The target is a DUF4313 domain-containing protein: MDITFAIVRAENADYLCHHANGIYVDVSNPMRTFVAGEDKFRLIEPDRSLERKEYRFRGQNCYLVPRFYANGWLALLLQSVEDESEYIVLSVNLEEMDALGLPDRTFIDVNHYPDAMAFLSANGLATDSGYKRRSGFVEYPMVMLNLALIYQHFPKTFQEADIDCF

The starting binder is a nanobody, numbered sequentially along its chain: EVQLVESGGGLVQAGGSLRLSCAASGFTVSNENMDWYRQAPGKQRVVVASILSDGTTNYSNSVKGRFTISRDNAKNTVYLQMNSLKPEDTAVYYCAAFLIDIETLEHYYYWGQGTQVTVSS

All structures and binding changes here are computed predictions, not measurements.

Do S53I, N58H and F98K do anything to binding at all? Yes, they strengthen it in the prediction. In CDR2, S53 only grazes target N111, whereas I53 packs against target N111 and H112. H58 keeps the contact with target F137, which binder L52 joins. In CDR3, K98 gives up the phenylalanine's packing on target V92 and L94. The pose shifts, bringing binder I102 to target Y87 and R67 while parting binder V47 from target F137 and binder E106 from target N93. No single substitution can be credited. This variant becomes the parent, the design on which further changes are made.

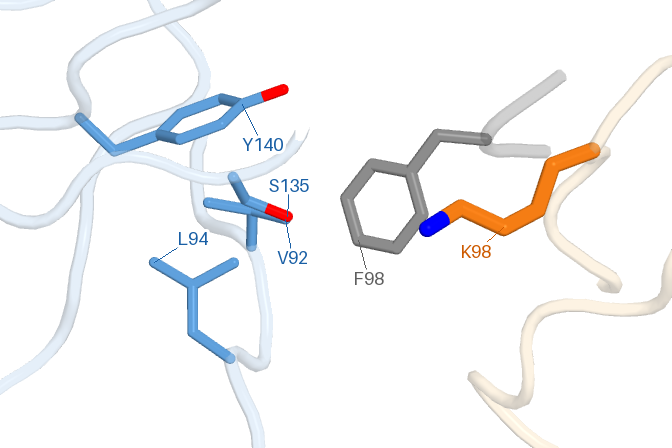
F98K near target V92 and L94, with the old side chain gray, the new one orange and target residues blue. Dashes in these pictures mark polar contacts in a single prediction; only those that persist from model to model count as bonds in the text.

How does binding shift, if at all, with S30G and I100R? Predicted binding shifts upward. Position 30 in CDR1 has no lasting contact either way. R100 keeps the isoleucine's packing on target V89 and adds a hydrogen bond to the target's S91 backbone and a salt bridge to its D109. Arginine's long stem and charged tip plausibly suit this partly greasy, partly acidic spot. Binder E106 also regains target N93, and both substitutions are kept.

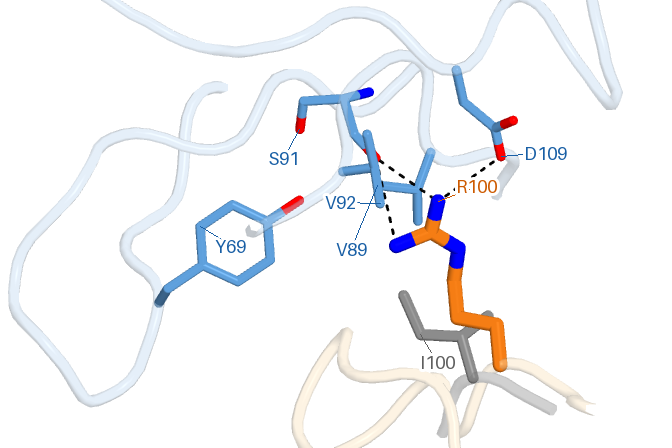
I100R beside target V89, S91 and D109.

Say we put S50L, I53S and R100Y into the binder: gain, loss, or no real change? A large predicted loss. In the parent, S50 of CDR2 rests on target F137, I53 on target N111 and H112, and R100 pairs with target D109. Tyrosine cannot form that salt bridge, but the variant has no reliable pose to show which change matters. The parent stays.

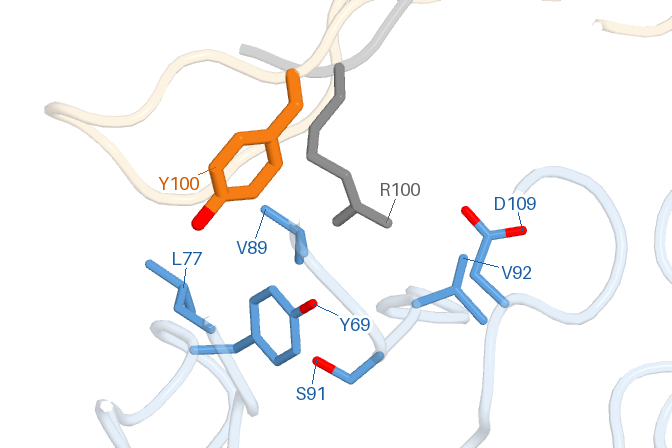
R100Y with target V89, S91 and D109.

Gain, loss or no change from D54S and Y109D? A modelled loss, so neither is kept. Binder positions 54 in CDR2 and 109 in CDR3 make no steady contact in either parent or variant. Elsewhere, binder E106 loses target N93, while the binder's I102 backbone gains a hydrogen bond to target R67. Contacts at the substituted positions do not explain the result.

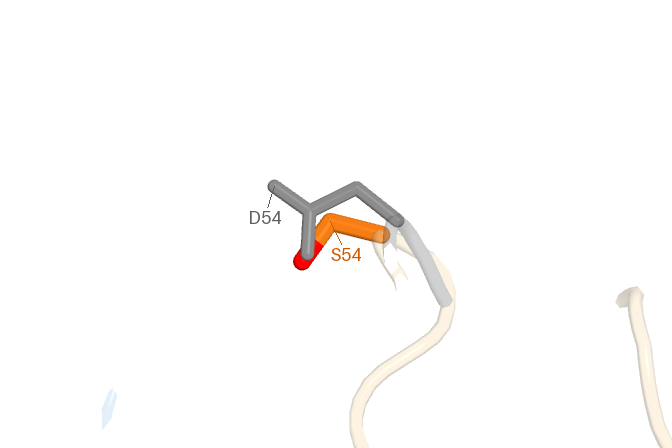
D54S, with no target residue near enough to draw.

If we swap in S50M and I53Y, does the binder hold onto the target any differently? Yes, it is predicted to lose much of its hold. Both CDR2 side chains grow where the parent already meets target F137, N111 and H112. Crowding is possible, though no dependable pose emerges to confirm it. The parent is unchanged.

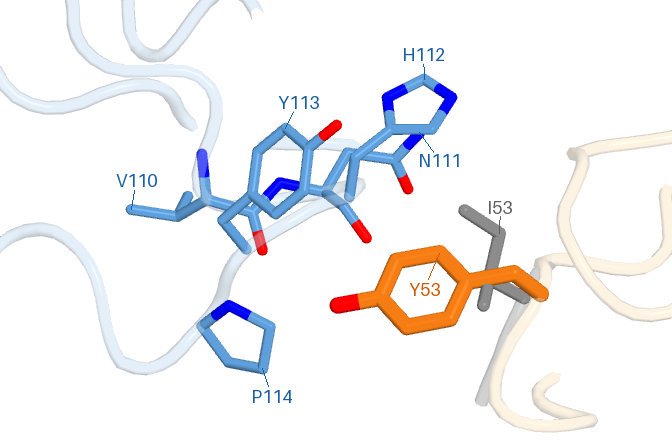
I53Y laid onto the parent's pose, near target N111, H112 and Y113.

Do I102W and H107F do anything to binding? Yes, they strengthen computed binding. In CDR3, I102 packs only on target Y87, while the broader W102 covers target V89 too. H107 merely brushes target V92, D109 and H112, whereas F107 settles against V92 and H112. Fuller nonpolar packing probably helps, although the two contributions cannot be separated. Both pass into the new parent.

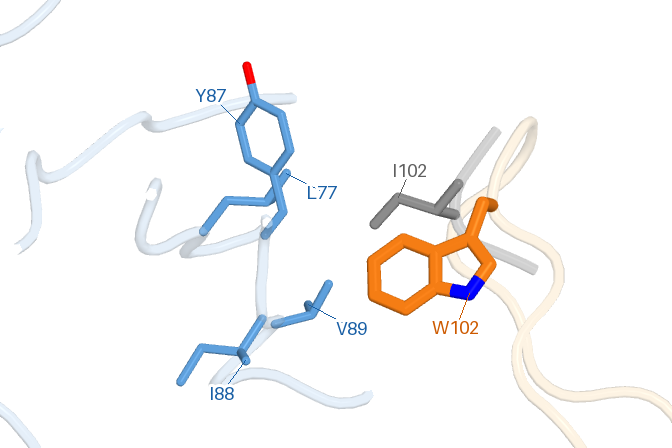
I102W beside target L77, Y87 and V89.

Which way does binding shift, if at all, with W102V and L105V? It is predicted to shift downward. V102 loses the tryptophan's contacts with target Y87 and V89. Along the same loop, L105 lies against target R67, Y69 and L77, while V105 reaches Y69 and V89. Valine seems too short to cover this patch, and a new hydrogen bond from the binder's E103 backbone to target R67 does not compensate. The parent stands.

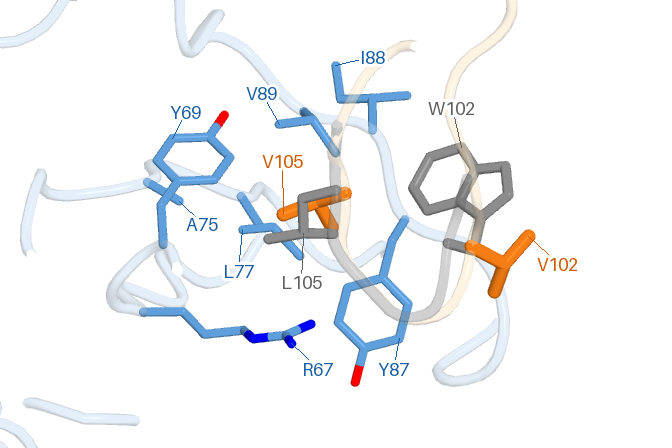
L105V and W102V among target R67, Y69, L77, Y87 and V89.

Say we engineer in H58I and F107S: gain, loss, or no real change? A steep computed loss, and both are dropped. I58 still packs on target F137, where binder V47 gains contact and binder L52 loses it. S107 only skims target V92 and no longer meets target H112. Losing the ring at 107 is a likely cause, but the rearrangement around F137 may contribute.

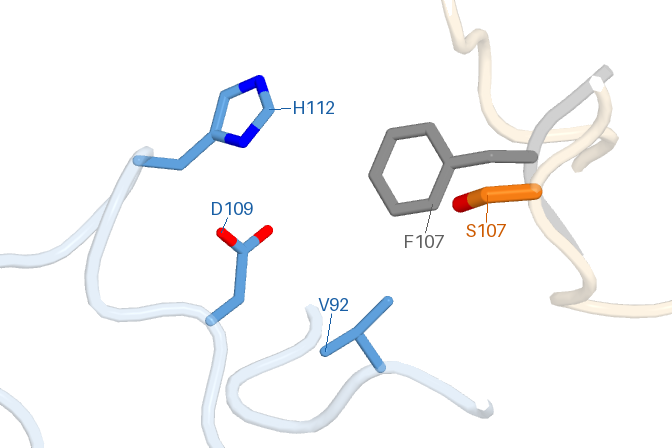
F107S with target V92, D109 and H112.

Gain, loss or no change from H58L and F107R? A large loss in the prediction. The variant cannot be placed on the target with confidence, so its contacts are unknown. It replaces the histidine lying on target F137 and puts a flexible, charged chain where phenylalanine fits against target V92 and H112. Either could be costly, and neither is kept.

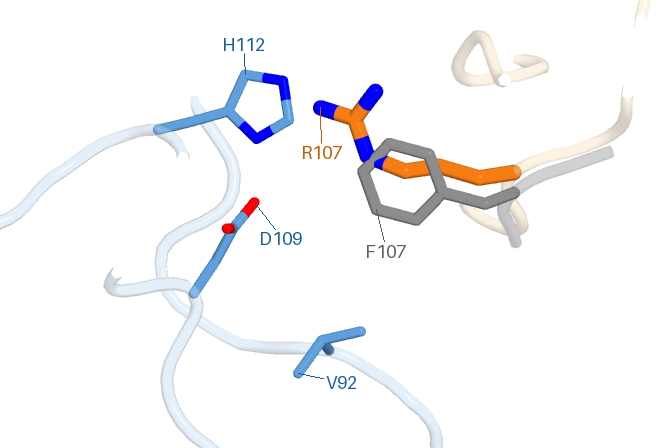
F107R near target V92, D109 and H112.

With E32H, E106M and F107H swapped in, does the binder hold on any differently? Yes, its modelled hold is far weaker. In the parent, E32 of CDR1 hydrogen-bonds to target H112, E106 packs on target Y69 and hydrogen-bonds to target N93, and F107 lies on target V92 and H112. Methionine is a poor replacement for a hydrogen-bonding glutamate, but without a trustworthy pose the cause stays open. The parent remains.

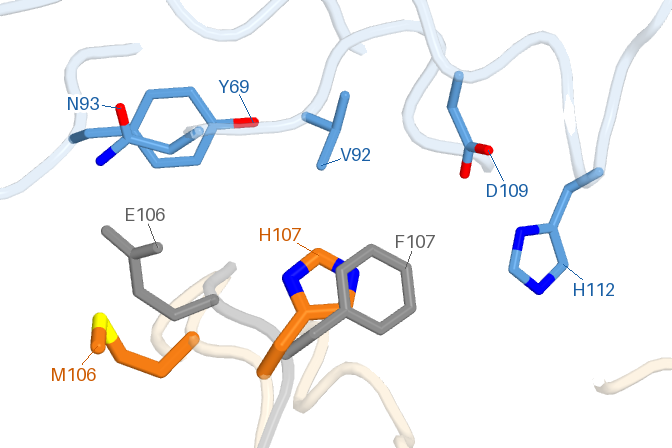
F107H and E106M laid onto the parent's pose, near target Y69, V92, N93 and H112.

Do I53S, H58D and R100L affect binding at all? Yes, they are predicted to weaken it greatly. Leucine cannot reproduce the arginine's salt bridge to target D109, serine offers less surface to target N111 and H112, and aspartate brings a charge to the position facing target F137. These are inferences from the parent, as the variant's pose is uncertain. None is carried forward.

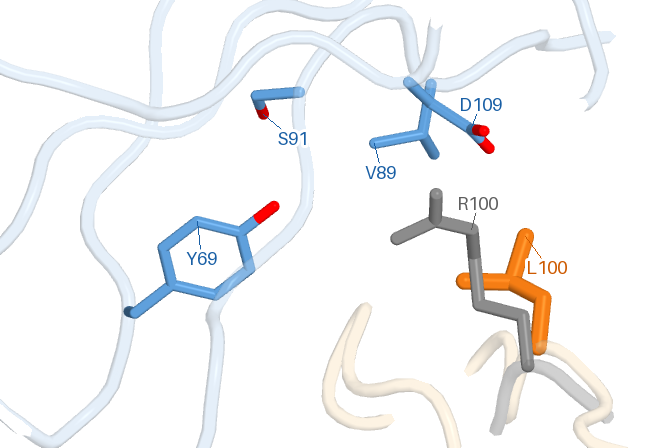
R100L beside target V89, S91 and D109.

How, if at all, does binding shift with N33R and L52M? It shifts sharply downward in the model. N33 in CDR1 hydrogen-bonds to target N111, whereas R33 makes only glancing contact with target N111, S135, V138 and Y140. M52 keeps the leucine's contact with target F137 and adds target V138, and binder V47 also reaches F137. The extra packing may not offset the lost hydrogen bond. The parent is retained.

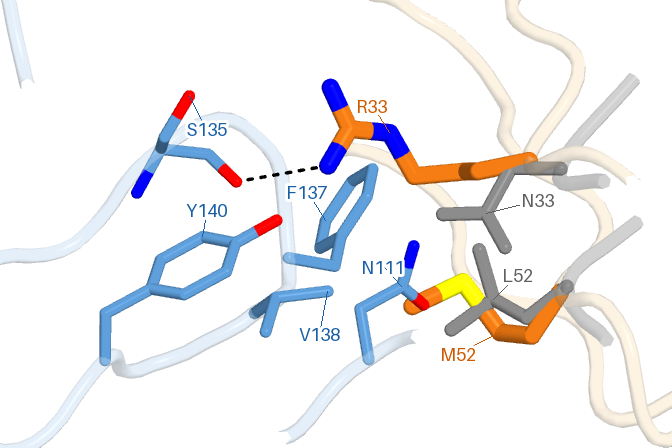
N33R and L52M among target N111, S135, F137 and V138.

Suppose the binder carries I53A, R100P and F107N: gain, loss, or no real change? A heavy predicted loss, with no credible pose. Alanine and asparagine shrink two side chains that pack on target H112. Proline removes the charge that pairs with target D109 and may also bend CDR3. The damage cannot be apportioned, and all three are discarded.

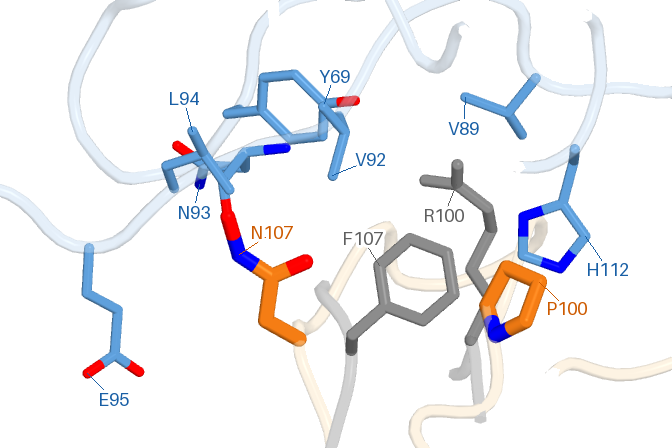
F107N and R100P near target V89, V92 and H112.

Gain, loss or no change from H58N and F107H? A computed loss. Both restore starting residues. N58 still meets target F137, although binder L52 no longer does, and H107 returns to light contact with target V92, D109 and H112. This fits the idea that phenylalanine fills that site better, without isolating it. The parent keeps H58 and F107.

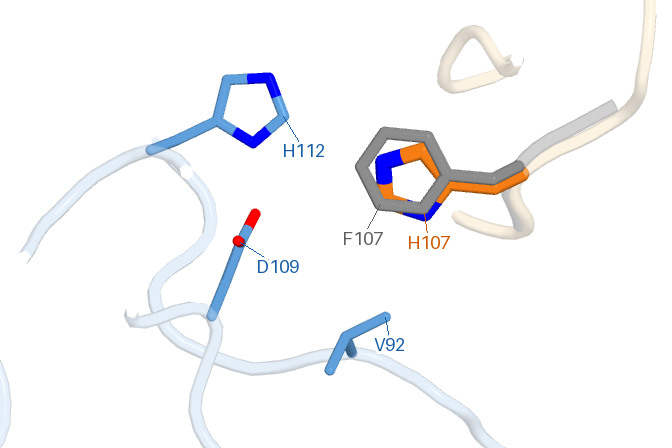
F107H beside target V92, D109 and H112.

If we swap in T104V and L105S, does the binder's hold change? Yes, it is expected to loosen greatly. In the parent's CDR3, T104 hardly reaches target Y69, while L105 packs against target R67, Y69 and L77. A small polar serine would probably leave that surface uncovered, though there is no reliable pose to check. Neither substitution is adopted.

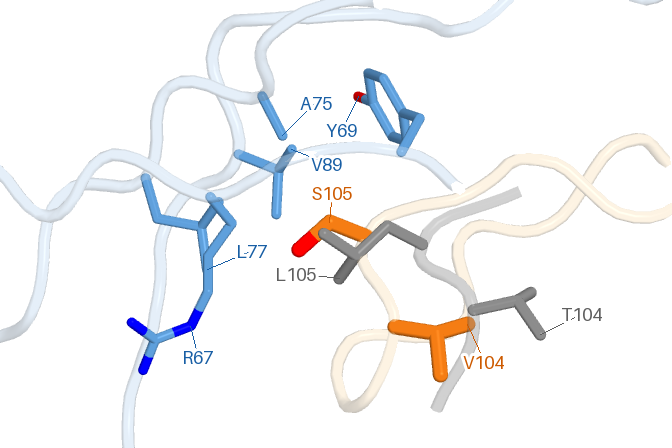
L105S and T104V with target R67, Y69 and L77.

Do S50I and R100N do anything to binding? Yes, they weaken predicted binding severely. I50 packs on target F137 as serine does, but N100 only grazes target V89 and loses the bonds to target S91 and D109. Binder W102 trades target V89 for L77, and the CDR3 backbone gains hydrogen bonds to target R67. Binder L52 loses its packing and E106 its hydrogen bond. Asparagine's short reach and lack of charge are plausible causes, although added bulk at 50 may matter too. The parent stays.

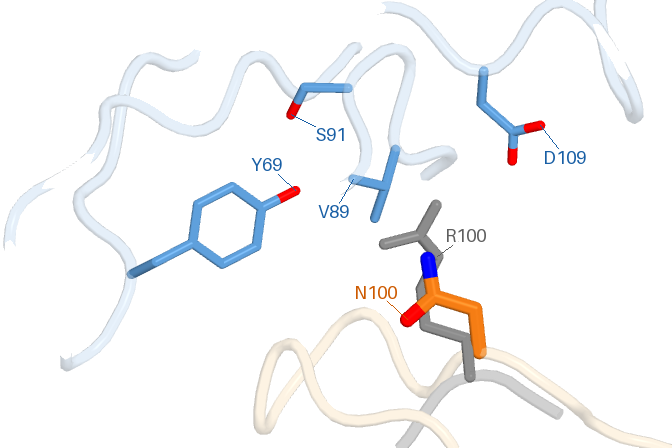
R100N near target V89, S91 and D109.

Does binding shift with the H58M and T104W variant? It shifts far downward in the prediction. Methionine replaces the ring resting on target F137, and tryptophan adds considerable bulk where threonine just brushes target Y69. With no convincing pose, contacts cannot settle the cause, and the variant is set aside.

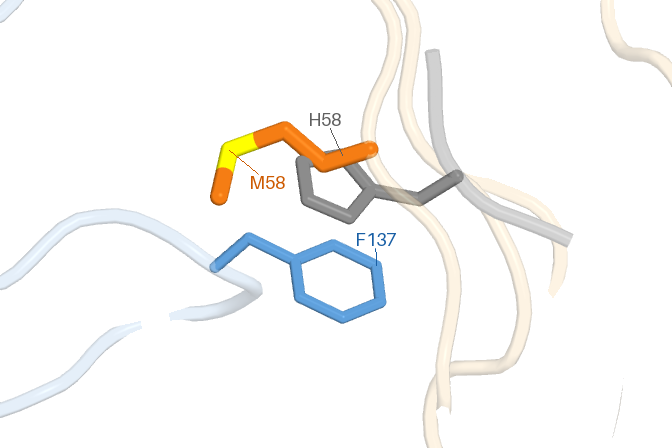
H58M beside target F137.

Say we introduce N31G and E32H: gain, loss, or no real change? A large modelled loss, so the parent is kept. In its CDR1, N31 lightly touches target H112 and E32 hydrogen-bonds to it. Both variants containing E32H lack a dependable pose, which suggests that the glutamate matters, but neither tests it alone.

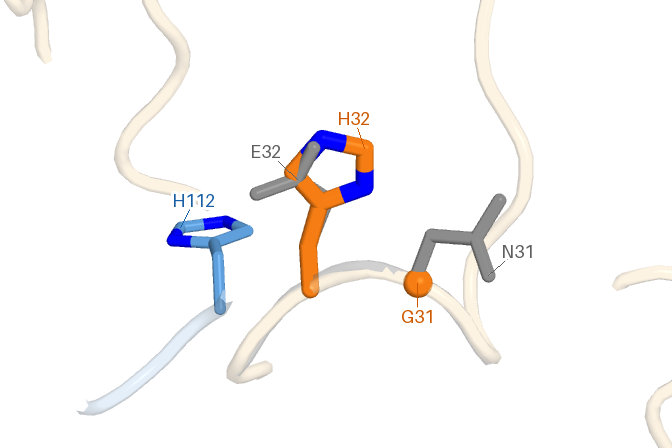
E32H and N31G laid onto the parent's pose, near target H112.

The best design overall carries S30G, S53I, N58H, F98K, I100R, I102W and H107F. Its interface is modelled with confidence, and it is predicted to bind far better than the start.

Its sequence is: EVQLVESGGGLVQAGGSLRLSCAASGFTVGNENMDWYRQAPGKQRVVVASILIDGTTHYSNSVKGRFTISRDNAKNTVYLQMNSLKPEDTAVYYCAAKLRDWETLEFYYYWGQGTQVTVSS

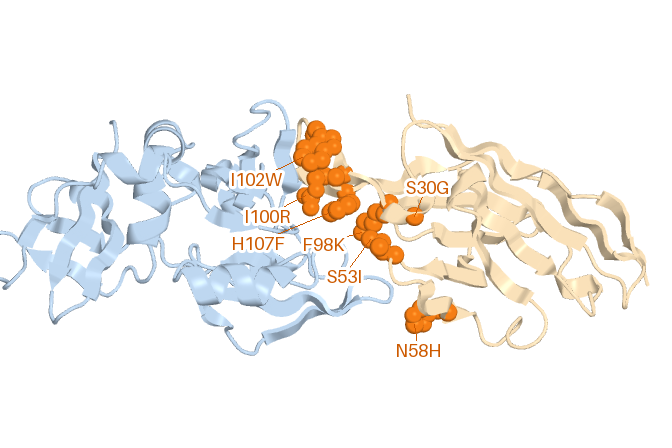
The final complex, with the target pale blue, the binder pale orange and side chains that differ from the start as orange spheres.

Against this target, the predictions favor a CDR3 that combines broad packing with well-placed polar groups. That means arginine at 100 to reach target V89, S91 and D109, tryptophan at 102 over target Y87 and V89, leucine at 105 against target R67, Y69 and L77, glutamate at 106 for target N93, and phenylalanine at 107 on target V92 and H112. In the other loops, they favor hydrogen bonds from binder E32 and N33 to target H112 and N111, with I53 packed alongside, and a small S50, nonpolar L52 and ring-bearing H58 around target F137.

The predictions disfavor removing the charge at binder position 100, shortening 102 or 105, making 107 polar, enlarging 50, or replacing E32, N33, I53 or H58. Because every variant combines substitutions, each of these preferences remains an inference.